Designing a nanobody against a bacterial hemerythrin-like protein

How can a binder grip helices whose surface mixes opposite charges with small nonpolar patches? That is the problem posed by this site on a bacterial hemerythrin-like domain-containing protein. Its lysines and glutamates need polar partners to replace the water they lose, while neighbouring hydrocarbon groups offer surfaces to bury.

Target sequence: MAFIDWTDSLSVGINLIDEQHKKLVGLVNSLYDAMKVGKGNDVLGKILEELIEYTKYHFSTEEELMKKHLYPKFLDHKKEHDALTKAAVDLAKQHKEGAMLLSMKVNTFLKDWLTNHIMGTDKKYSPFFIEKGLK

Starting nanobody: QVQLVESGGGLVQAGGSLRLSCAASGFTISKAIAYWYRQAPGKEREWVAAIYRYESHPRYADSVKGRFTISRDNAKNTVYLQMNSLKPEDTAVYYCNVLDTAGRGDFEDYWGQGTQVTVSA

Here is the predicted structure of the unmutated complex.
Amino acid sequence: MAFIDWTDSLSVGINLIDEQHKKLVGLVNSLYDAMKVGKGNDVLGKILEELIEYTKYHFSTEEELMKKHLYPKFLDHKKEHDALTKAAVDLAKQHKEGAMLLSMKVNTFLKDWLTNHIMGTDKKYSPFFIEKGLK
Amino acid sequence: QVQLVESGGGLVQAGGSLRLSCAASGFTISKAIAYWYRQAPGKEREWVAAIYRYESHPRYADSVKGRFTISRDNAKNTVYLQMNSLKPEDTAVYYCNVLDTAGRGDFEDYWGQGTQVTVSA
Repeated sequence: MAFIDWTDSLSVGINLIDEQHKKLVGLVNSLYDAMKVGKGNDVLGKILEELIEYTKYHFSTEEELMKKHLYPKFLDHKKEHDALTKAAVDLAKQHKEGAMLLSMKVNTFLKDWLTNHIMGTDKKYSPFFIEKGLK
Repeated sequence: QVQLVESGGGLVQAGGSLRLSCAASGFTISKAIAYWYRQAPGKEREWVAAIYRYESHPRYADSVKGRFTISRDNAKNTVYLQMNSLKPEDTAVYYCNVLDTAGRGDFEDYWGQGTQVTVSA
């Protein structure tokens, strides 16, 4: 059983976005799995780095779609993206500087950080994009 | 059982180009995070470039941005570093580093033996 199991409740009904969300889930699971088997800070830092870079890529994909189709709540959605990105970047900076050790509380934070965004905020754009013809 | 073999180093004049290869055996490079590092004489090893598992953009050290390109050929199980506009400051032993995240090695971190790059003025 994975730390985050993908279920249909996480789907936003758009194939490109669902596939990117599955990759994000997998990256959070990789960090959890590496901690569970006792990997050191260097390995955990590399996995966290990958998660952050993919998060930036994924948020850019969503924002470009919102801009292209004139999604009415784009600015509110981007504000959440910026806050989520800053939180993850700050976590990685503290880890790299030795001010924070990655732990199971950090994994729980990242799980909630990701799943709350998908199920709360991303789902709001589903009817809009589907009406525009996105699949 | 895992091997990383770097090749493609050599002597080149400033402004020239080289392509480094890191051939992997014993695991699948497509499911790994790959890095290039370098170590100049008398200096600490430094990070140069990273390429990740998915379509996110590769990352580069500021000193090589715009001149170096990291890439991966999954069919050949090989990571590359294309080095253009080489400077004498790029002279170093270049090392391939791979973090296997496929689960078979449970996040094993592998290093190659290095390949020498020498850039003459």

Every structure and outcome here is computed, so the effects on binding are plausible estimates rather than measurements. Residues are numbered sequentially along each chain, not by an antibody scheme. Each mutant is made from, and compared with, the best design so far, called the parent.

Problem: What happens when the binder receives Tyr52Ser in CDR2 and Phe107Tyr in CDR3?

Solution: The mutant ranks far lower. In the parent, Tyr52 hydrogen-bonds to target Glu49 and lies against Glu49, Glu50 and Glu53, while Phe107 nestles among target Ser30, Asp33, Ala34, Lys39 and Ile47. The mutant cannot be placed reliably. Losing one ring or adding a hydroxyl to the other could be responsible.

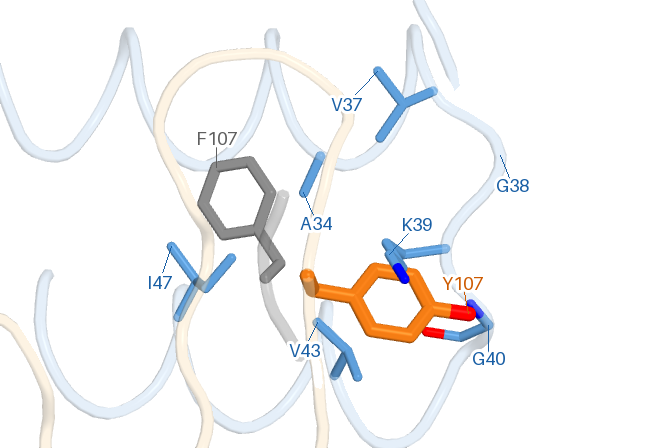
Phe107Tyr overlaid on the parent's pose near target Ala34, Lys39 and Ile47, with the old side chain gray, the new one orange and target residues blue. Throughout, dashed lines are the polar contacts of just the one model drawn; only those that persist from model to model count as bonds in the text.

Problem: How does the binder fare with Tyr35Lys in CDR1 and Phe107His?

Solution: The predicted loss is large, and no dependable pose emerges. Tyr35 normally rests against target Lys46 and hydrogen-bonds to Glu49. Lysine may repel Lys46, and histidine may be too polar for target Ala34 and Ile47, but these effects cannot be separated.

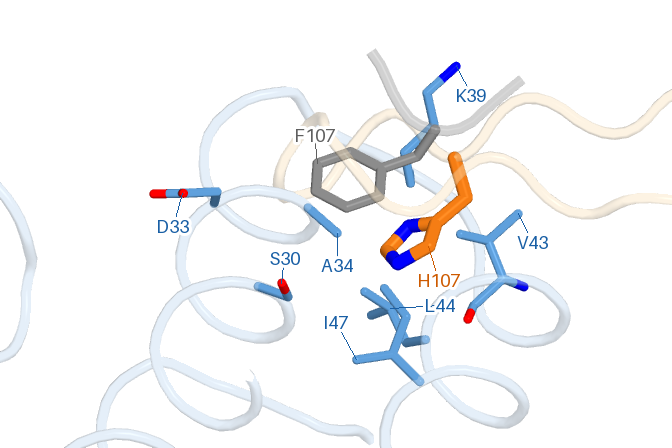
Phe107His on the parent's pose, beside target Asp33, Ala34 and Ile47.

Problem: What does Ile33Leu in the binder's CDR1 do?

Solution: It outperforms the parent in silico and is carried forward. Isoleucine touches target Glu50, whereas leucine reaches both Glu50 and Lys46. Branching farther from the backbone probably suits the hydrocarbon stems of those residues. A close approach of like charges, binder Asp109 and target Asp42, also disappears.

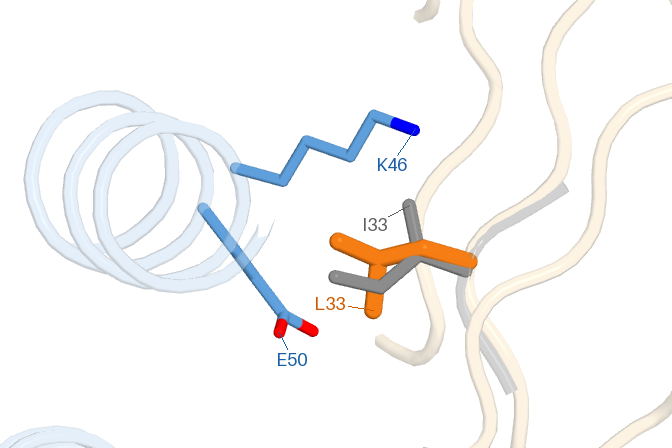
Ile33Leu with target Lys46 and Glu50.

Problem: What follows from pairing Ser56Phe in CDR2 with Phe107Ala?

Solution: The predicted effect is strongly negative. Binder Ser56 sits against target Glu53, where phenylalanine may be too bulky, and alanine at 107 removes the ring that meets target Ala34 and Ile47. Either could explain why the mutant has no reliable placement.

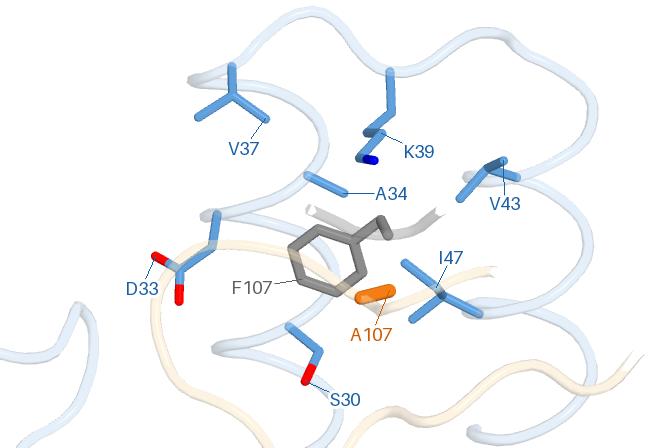
Phe107Ala among target Ser30, Ala34, Lys39 and Ile47.

Problem: How does Arg53Lys in CDR2 compare with the parent?

Solution: It underperforms badly in silico. Binder Arg53 lies against target Glu50 and forms a salt bridge with it. Lysine keeps the charge, yet the pose becomes uncertain, suggesting that arginine's reach or its broad hydrogen-bonding tip matters.

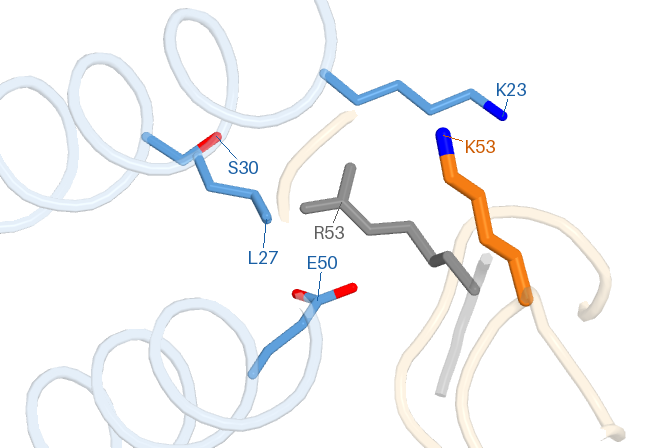
Arg53Lys overlaid on the parent's pose, near target Leu27 and Glu50.

Problem: What is the effect of Tyr54Asp in the binder's CDR2?

Solution: A large predicted loss follows. The parent's ring contacts target Lys23, Leu27 and the target's own Tyr54. Aspartate could in principle pair with Lys23, but no convincing complex is found, so covering nonpolar surface seems more important here.

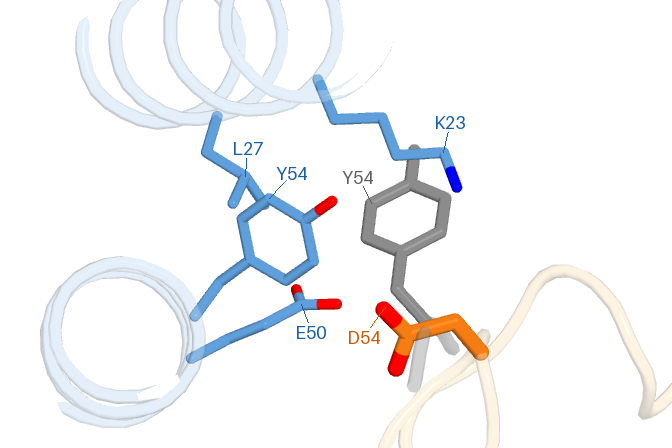
Binder Tyr54Asp on the parent's pose, with target Lys23, Leu27 and Tyr54.

Problem: And Tyr54His in the binder, together with Thr101Arg in CDR3?

Solution: This pair ranks far below the parent, with its pose unresolved. Histidine offers target Leu27 and Tyr54 a smaller, more polar ring, which may fit poorly. Binder Thr101 has no consistent contact, although a long, charged arginine there could still contribute to the loss.

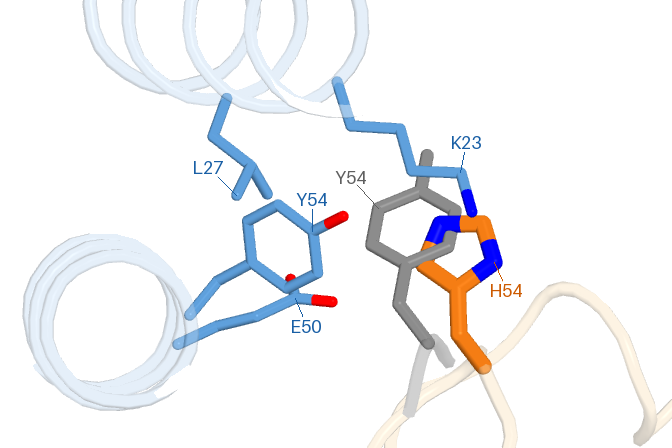
Binder Tyr54His on the parent's pose, facing target Lys23, Leu27 and Tyr54.

Problem: Where does the binder change Tyr35Arg rank?

Solution: It ranks much lower. The parent's tyrosine leans on target Lys46, while the mutant's contacts cannot be assigned with confidence. Arginine plausibly sacrifices aromatic packing while bringing two positive charges together.

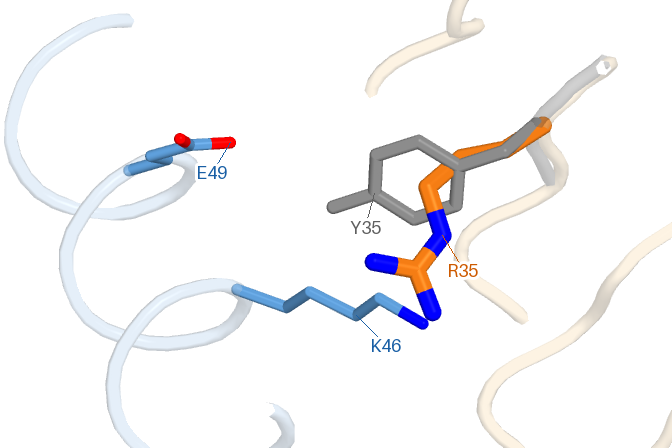
Tyr35Arg laid onto the parent's pose, by target Lys46 and Glu49.

Problem: What comes of Gly105Asp in the binder's CDR3?

Solution: The predicted effect is about neutral, and the parent stays. Glycine only grazes target Val37, whereas aspartate settles against it. A charged group probably gains little from a nonpolar neighbour, so added contact need not mean added benefit.

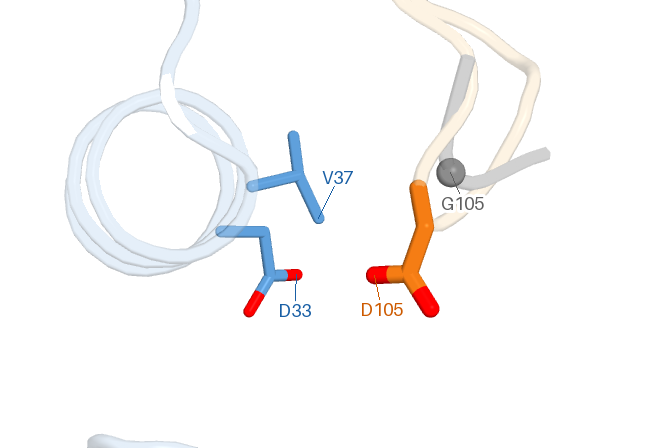
Gly105Asp beside target Asp33 and Val37.

Problem: How does the binder respond to Tyr35Phe?

Solution: The predicted loss is large, leaving no trustworthy pose. Phenylalanine retains the ring that meets target Lys46, so that contact does not explain the result. The missing hydroxyl may: it bonds to target Glu49 in the starting design, though that bond is not evident in this parent.

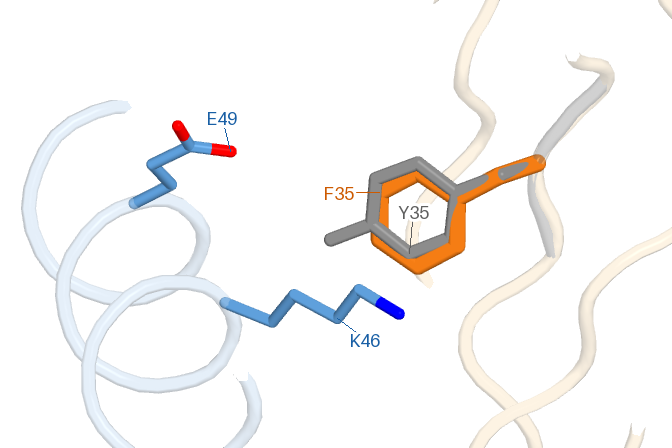
Tyr35Phe on the parent's pose, with target Lys46 and Glu49.

Problem: What does Ser56Lys do to the binder?

Solution: The mutant falls far down the ranking. Serine adjoins target Glu53, but the prospect of a salt bridge from lysine yields no well-defined complex. As with the phenylalanine tried here, lack of room is a plausible cause.

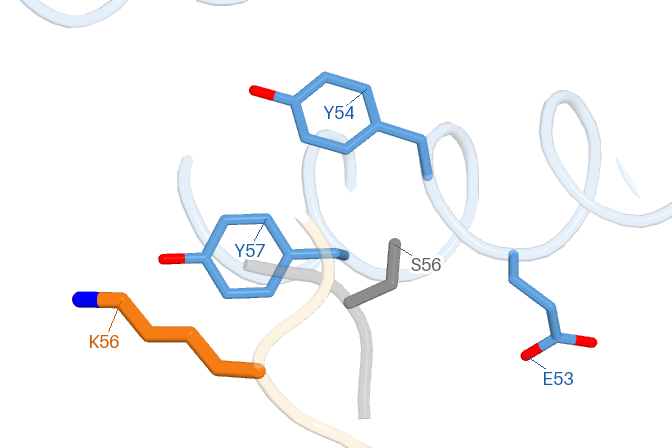
Ser56Lys overlaid on the parent's pose, near target Glu53, Tyr54 and Tyr57.

Problem: How does Asp109His in CDR3 fare?

Solution: It underperforms by a wide margin in silico. Binder Asp109 forms a salt bridge with target Lys46. A mostly neutral histidine cannot replace that negative charge, which may be why the mutant's placement is uncertain.

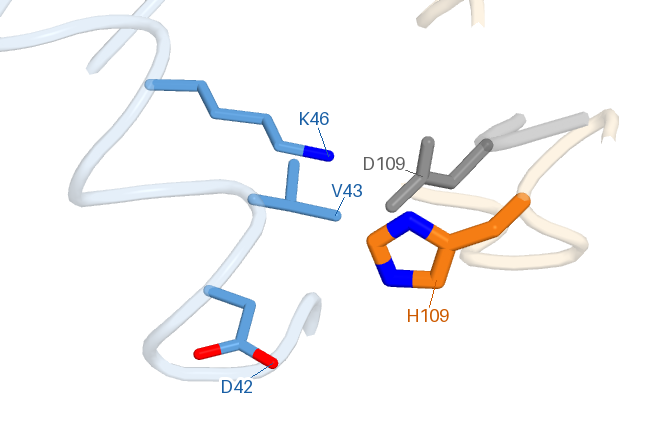
Asp109His on the parent's pose, beside target Asp42, Val43 and Lys46.

Problem: What happens with the binder changes Lys31Asn, in CDR1, and Tyr54Phe?

Solution: There is a predicted gain, and both changes enter the parent. Neither residue at 31 contacts the target consistently, and phenylalanine keeps tyrosine's contacts with target Lys23, Leu27 and Tyr54. A less polar ring may suit this patch, but the unchanged contacts do not explain the gain, and neither change can be credited alone.

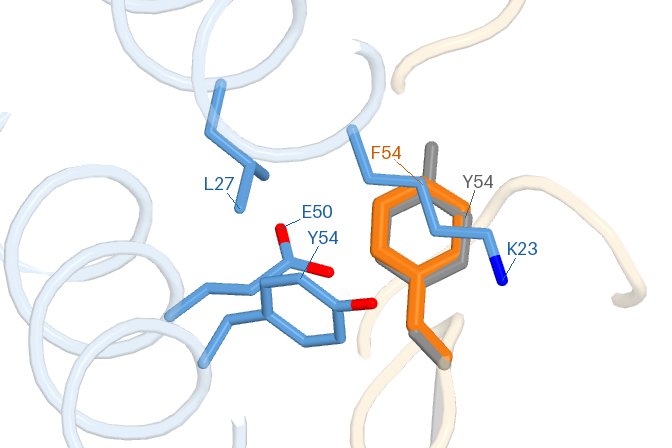
Binder Tyr54Phe with target Lys23, Leu27 and Tyr54.

Problem: What is the result of Asn97Leu with Glu108Asp, both in CDR3?

Solution: The predicted effect is sharply negative, with no secure pose. Binder Asn97 hydrogen-bonds to target Lys46, and binder Glu108 forms a salt bridge with target Lys39. Leucine's side chain cannot hydrogen-bond, and the shorter aspartate may not reach its partner. Either or both could matter.

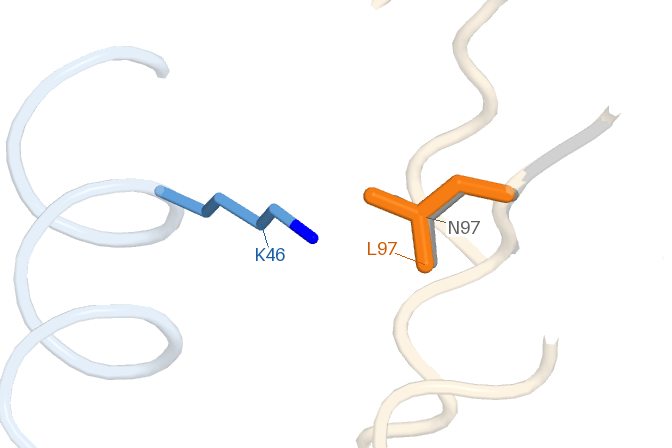
Asn97Leu laid onto the parent's pose, next to target Lys46.

Problem: How do Phe54Asp and Phe107Tyr affect the binder together?

Solution: The mutant ranks far lower and cannot be positioned reliably. Aspartate removes the ring covering target Leu27 and Tyr54, while tyrosine adds a hydroxyl near target Ala34 and Ile47. Aspartate at 54 already gives a large predicted loss alone, so this says little about tyrosine at 107.

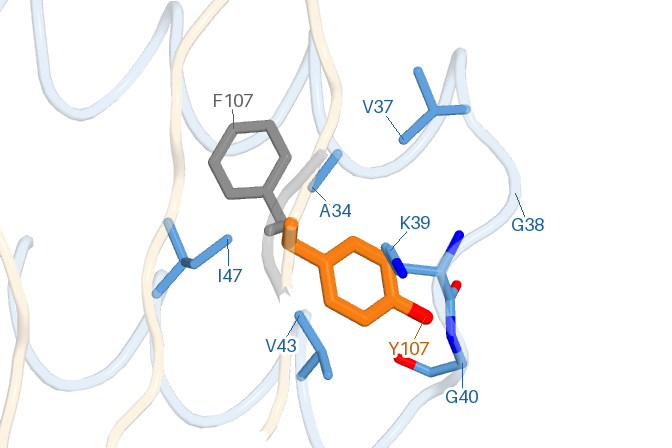
Phe107Tyr on the parent's pose, among target Ala34, Lys39, Val43 and Ile47.

The best design carries Lys31Asn, Ile33Leu and Tyr54Phe. It ranks higher than the starting nanobody, and its interface is predicted with moderate confidence.

Final sequence: QVQLVESGGGLVQAGGSLRLSCAASGFTISNALAYWYRQAPGKEREWVAAIYRFESHPRYADSVKGRFTISRDNAKNTVYLQMNSLKPEDTAVYYCNVLDTAGRGDFEDYWGQGTQVTVSA

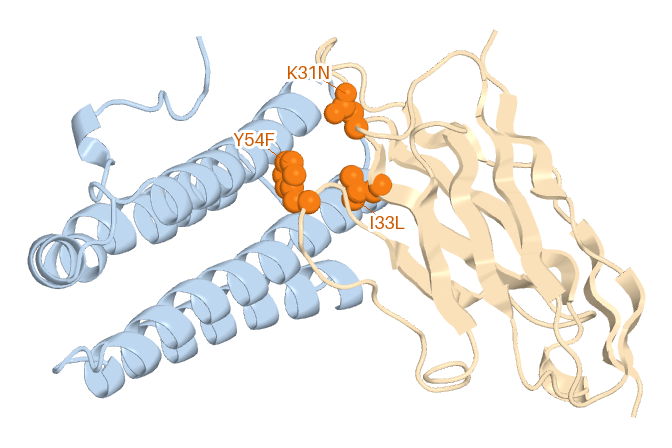
The final complex, with the target pale blue, the binder pale orange and the side chains from Lys31Asn, Ile33Leu and Tyr54Phe as orange spheres.

The predictions favor a binder that covers both nonpolar patches with rings: Phe54 against target Leu27 and Tyr54, and Phe107 against target Ala34 and Ile47, although position 107 is only ever changed alongside another. Around target Lys46, Glu49 and Glu50, they favor leucine at 33, tyrosine with its hydroxyl at 35, arginine at 53 and an acidic side chain at 109. Position 56 appears to need a small residue. Binder Tyr52, Asn97 and Glu108 supply further polar contacts that seem worth keeping, on the evidence of paired changes. The predictions argue against a negative charge at 54, positive charges at 35 and bulk at 56, and against assuming that similar side chains are interchangeable.